Researcher: The target is a winged helix-turn-helix domain-containing protein from Burkholderiales.

Target sequence: MTTPDDKRKALASILAAHPGNSCTVQCVRIRAALSQFSLTTFEAMRQLDVYDPRARVLQLRNAGESITTTWTRIATESGDLHRVGVYVLATGAPR

Starting binder: SLRRMLKRYLPDISDEEVDKIIEVVKRPKSVRELRRLLREALGAPPEYIERIVIVALEWLADQ

Modeller: All structures and binding effects here are computed predictions, not measurements.

Researcher: What does the binder mutation A61G, in helix 4, do?

Modeller: It is predicted to bind worse, so the start remains the baseline. Neither design can be placed reliably on the target, so contacts cannot explain why.

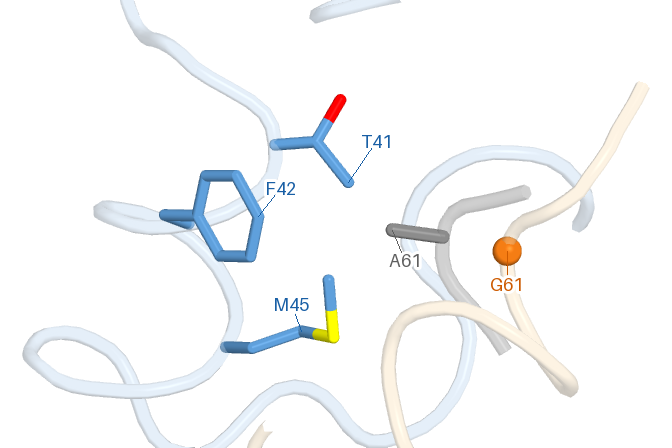
A61G with target T41, F42 and M45, showing the old side chain in gray, the new in orange and target residues in blue. These views use one predicted model apiece and draw its polar contacts as dashes; only those that persist from model to model count as bonds in the text.

Researcher: And Y9R, in helix 1?

Modeller: The modelled interaction gets stronger, and R9 is kept. The binder now has a defined placement, with R9 hydrogen-bonding to target S78 and resting against it. A flexible polar side chain may suit that loop better than a ring.

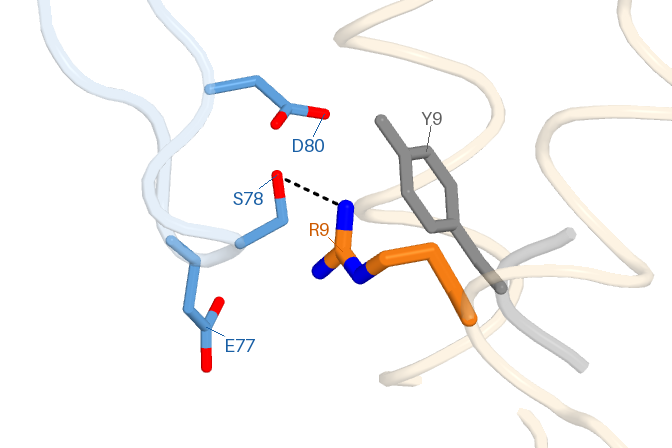
Y9R with target E77, S78 and D80.

Researcher: What about E33K with L34E, in helix 3?

Modeller: The pair is predicted to be very damaging and is dropped. E33 only grazes target N21, while L34 lies against target Y51; the variant has no reliable placement. Putting a charge at that hydrophobic contact is a plausible cause, though neither mutation is isolated.

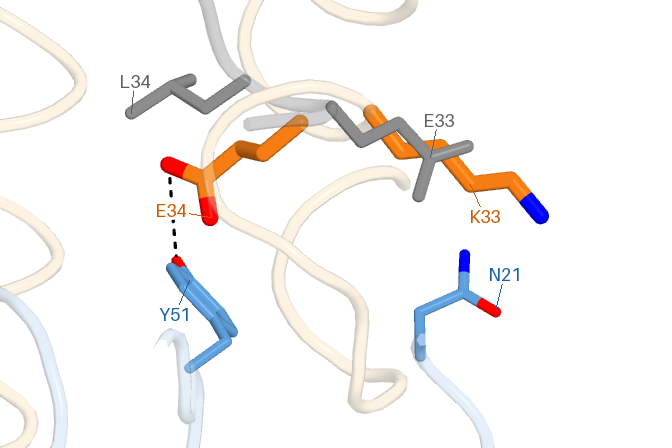
E33K and L34E with target N21 and Y51.

Researcher: How do P28A, in a loop, and V53Y, in helix 4, fare together?

Modeller: The calculation disfavors them, and the baseline stands. P28 leans on target Y51, V53 has no consistent partner, and after mutation the placement becomes uncertain. Losing the proline ring or crowding the fold with tyrosine could be responsible.

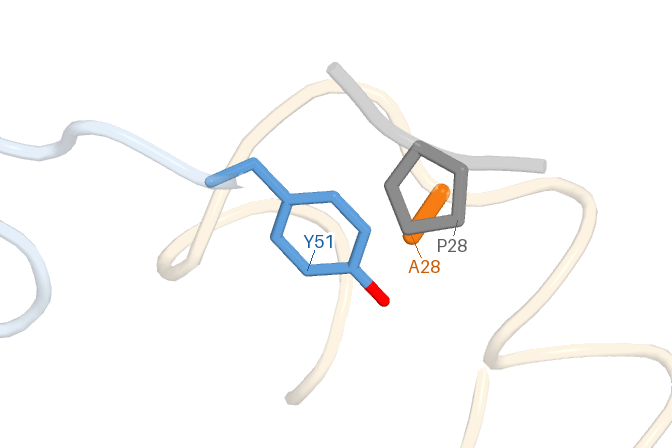
P28A with target Y51.

Researcher: What happens with A61V?

Modeller: It is predicted to be advantageous and joins the baseline. Alanine hardly reaches target T41 and M45. Valine nestles against both, plus F42 and V84, and its backbone hydrogen-bonds to target R54, replacing a bond from binder Q63. Glycine, alanine and valine rank in order of size, suggesting that this largely hydrophobic patch rewards filling.

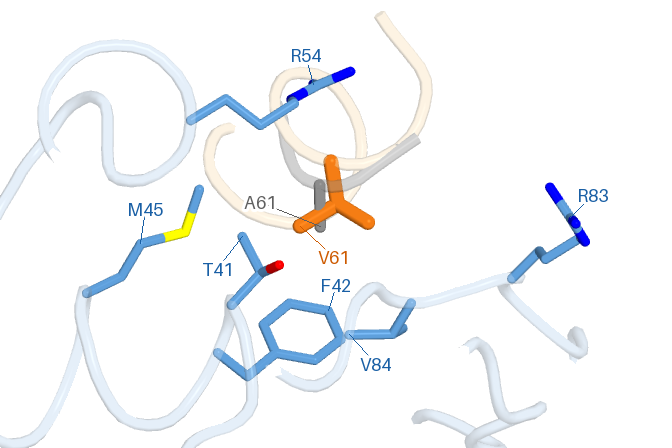
A61V with target T41, F42, M45, R54 and V84.

Researcher: And L57E, one helical turn away?

Modeller: Predicted binding is far worse, so leucine stays. It contacts target M45 and R46, whereas glutamate forms a salt bridge with R46 but leaves M45. Binder L60 picks up M45, and binder S30 loses its hydrogen bond to target N21. The salt bridge probably cannot repay the cost of burying charge beside methionine.

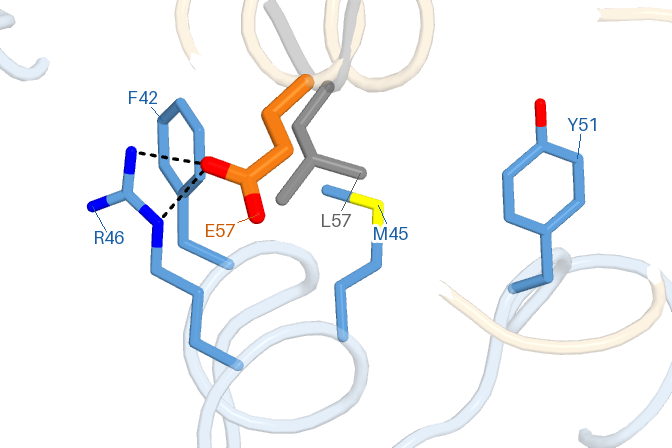
L57E with target F42, M45, R46 and Y51.

Researcher: What does the loop mutation S30G do?

Modeller: It is predicted to be tolerated, with no real change, and the baseline keeps serine. S30 hydrogen-bonds to target N21 and touches D49; glycine only brushes D49 and Y51. New contacts may compensate: binder K29 meets target N21 and forms a backbone hydrogen bond with Y51, while binder R32 reaches target L15.

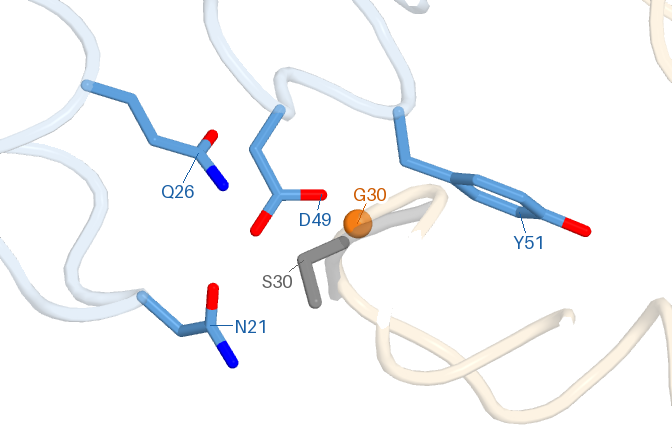
S30G with target N21, Q26, D49 and Y51.

Researcher: And S30Y?

Modeller: The modelled interaction gets weaker, so serine stays again. Tyrosine retains the bond to target N21 and lies against N21 and D49, while binder V31 gains target Y51. These contacts don't explain the decline, though bulk may strain the loop.

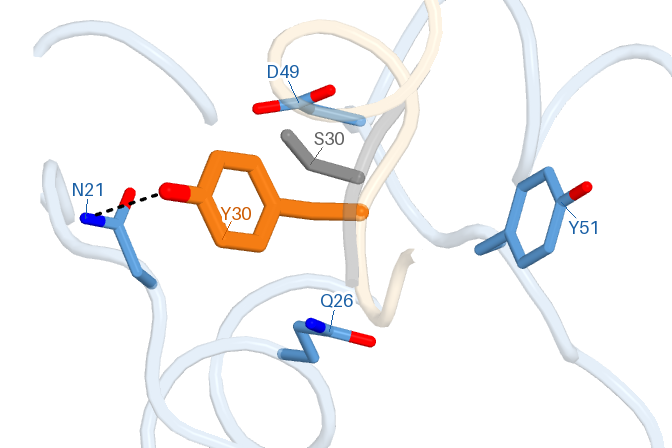
S30Y with target N21, Q26, D49 and Y51.

Researcher: What about V61E with Q63S, at the binder's C-terminal end?

Modeller: This step is strongly disfavored by the calculation and is set aside. E61 hydrogen-bonds to target T41 and the G85 backbone but gives up valine's contacts with F42, M45 and V84. Binder position 63 goes from grazing target R54 to bonding with it through the backbone. The new bonds seem a poor trade for hydrophobic packing, although the mutations aren't separated.

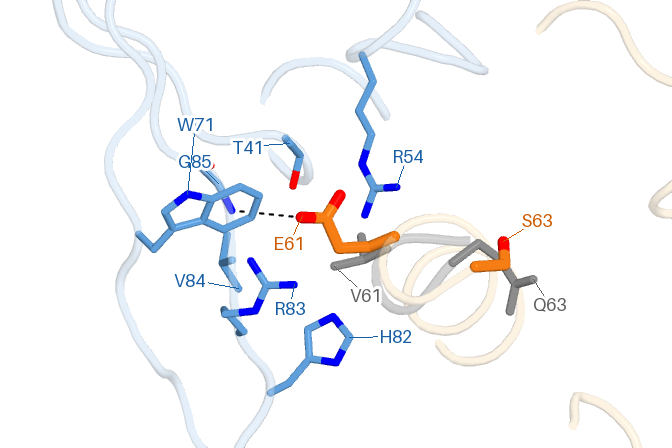
V61E and Q63S with target T41, R54, V84 and G85.

Researcher: How about V31M, in helix 3, together with L57Q?

Modeller: The variant is predicted to bind better, and both carry forward. M31 keeps valine's contact with target M45 and backbone bond to D49, and adds Y51. Q57 preserves leucine's packing against target M45 and R46 and hydrogen-bonds to R46 without bringing a charge. Binder L60 gains target M45 as binder V61 loses it. Either mutation, or both, could supply the benefit.

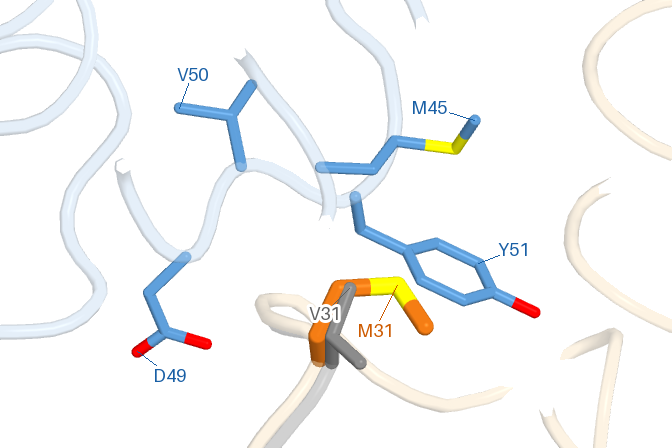
V31M with target M45, D49, V50 and Y51.

Researcher: And R8P, in helix 1, with P45S, in a loop?

Modeller: The calculation favors the pair, which enters the baseline. R8's salt bridge to target D80 disappears, and P8 has no consistent target contact. Nor does binder position 45, before or after, so the contacts leave this gain unexplained.

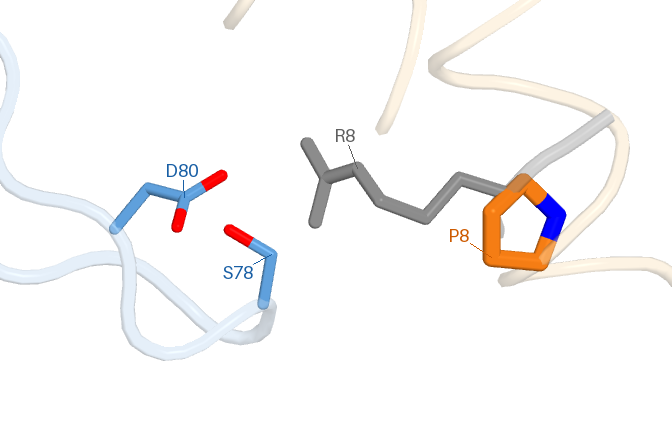
R8P with target S78 and D80.

Researcher: What does the reversal P8R do alone?

Modeller: Predicted binding is about the same, so P8 remains. The salt bridge to target D80 returns and binder E58 bonds to target S78, but hydrogen bonds from binder S30 and V61 to target N21 and R54 vanish. Position 8 seems indifferent between these residues, which points to P45S for the previous gain.

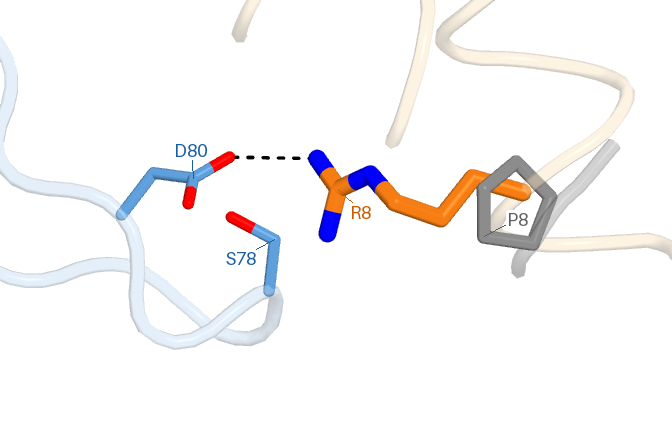
P8R with target S78 and D80.

Researcher: What about V25I, in helix 2, with S30V?

Modeller: The modelled interaction gets much weaker, and neither is kept. In the baseline, V25's backbone hydrogen-bonds to target Y51, and S30 to target N21; the variant cannot be placed with confidence. A branched residue may distort the loop at 30, but isoleucine could also contribute.

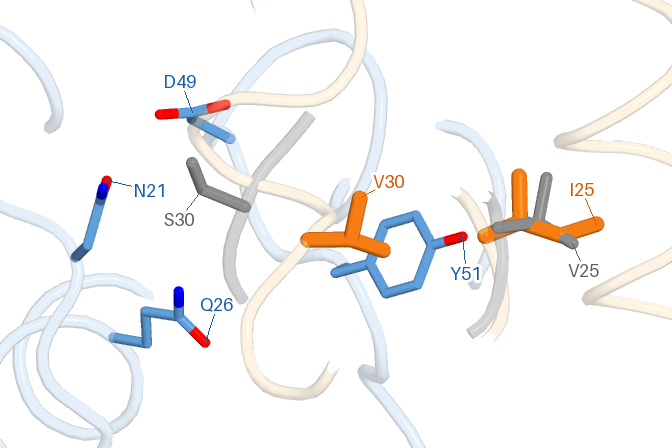
V25I and S30V, overlaid on the baseline's pose, with target N21, Q26, D49 and Y51.

Researcher: How does E58H, in helix 4, fare?

Modeller: It is predicted to be severely damaging, so glutamate stays. Both residues touch target T76 and H82, and histidine adds F42, but the hydrogen bond to T76 goes, as does binder R9's packing against target S78. This site appears to value the carboxylate's bond over extra ring contact.

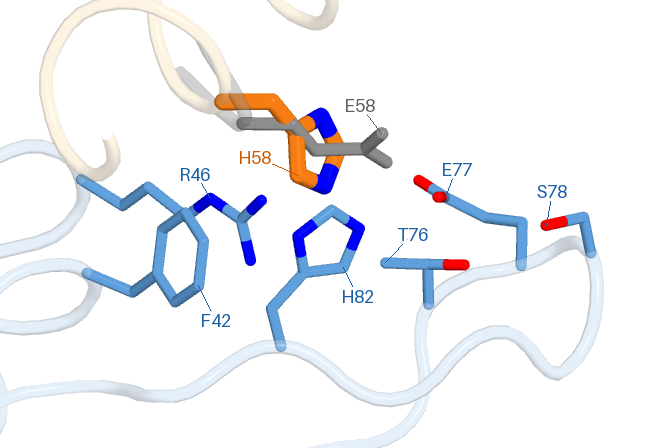
E58H with target F42, T76, S78 and H82.

Researcher: And M31G?

Modeller: It is predicted to bind far worse, and methionine is retained. Glycine keeps the backbone bond to target D49 but loses M45 and Y51. Binder P28 also leaves target Y51, and V61 loses its bond to target R54. New contacts from binder K29, E33 and V61 apparently cannot replace the hydrophobic side chain, and glycine may also loosen helix 3.

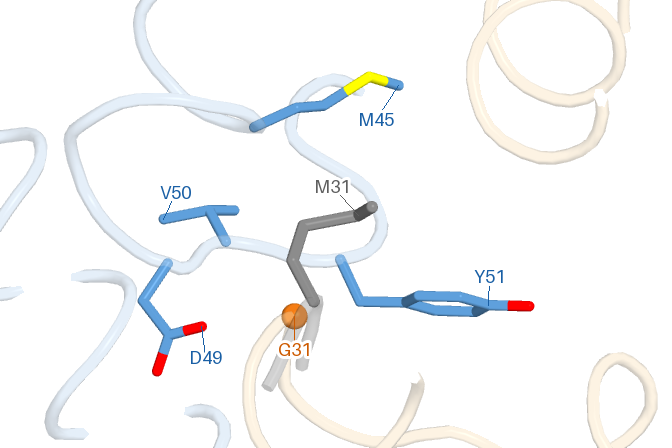
M31G with target M45, D49, V50 and Y51.

Researcher: What happens with Q57M and D62S, both in helix 4?

Modeller: They are disfavored by the calculation, and the baseline holds. M57 keeps target M45 and R46 and adds F42, but lacks glutamine's hydrogen bond to R46. S62 merely skims target H82, to which aspartate hydrogen-bonds. Binder V61's bond to target R54 also goes. Lost polar contacts may explain the result, but neither mutation can be singled out.

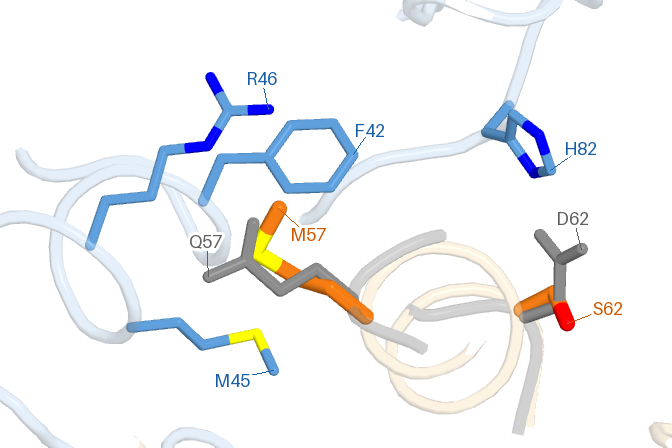
Q57M and D62S with target F42, M45, R46 and H82.

Researcher: Which design ranks best overall?

Modeller: The one carrying R8P, Y9R, V31M, P45S, L57Q and A61V. It is predicted to bind far better than the start, with a confidently modelled interface.

Its sequence: SLRRMLKPRLPDISDEEVDKIIEVVKRPKSMRELRRLLREALGASPEYIERIVIVAQEWLVDQ

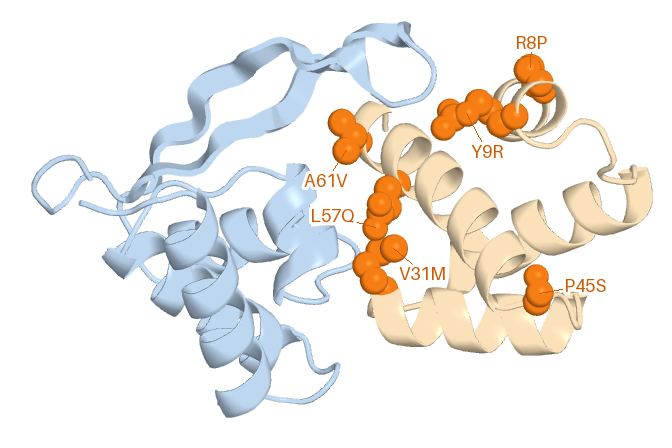
The final complex, with the target pale blue, the binder pale orange and side chains that differ from the start as orange spheres.

Researcher: What does this target want from a binder?

Modeller: The predictions favor hydrophobic cover at two sites. Binder V61 fits against target T41, F42 and V84. Binder M31 and L60 cover target M45 and Y51, with binder P28 and L34 also against that tyrosine.

Around these, they favor polar partners: binder E58 for target T76, R9 for target E77 and S78, and, less certainly, neutral Q57 for target R46 and D62 for target H82. Backbone hydrogen bonds to target Q26, D49, Y51 and R54 complete the modelled interface, and binder position 30 does best with serine or glycine.

They disfavor glycine at binder 31 or 61, bulk at 30, histidine at 58 and glutamate at 57, and probably glutamate at 34 and 61 too, though that evidence comes from paired mutations. In these models, an added salt bridge or hydrogen bond does not appear to make up for lost hydrophobic packing.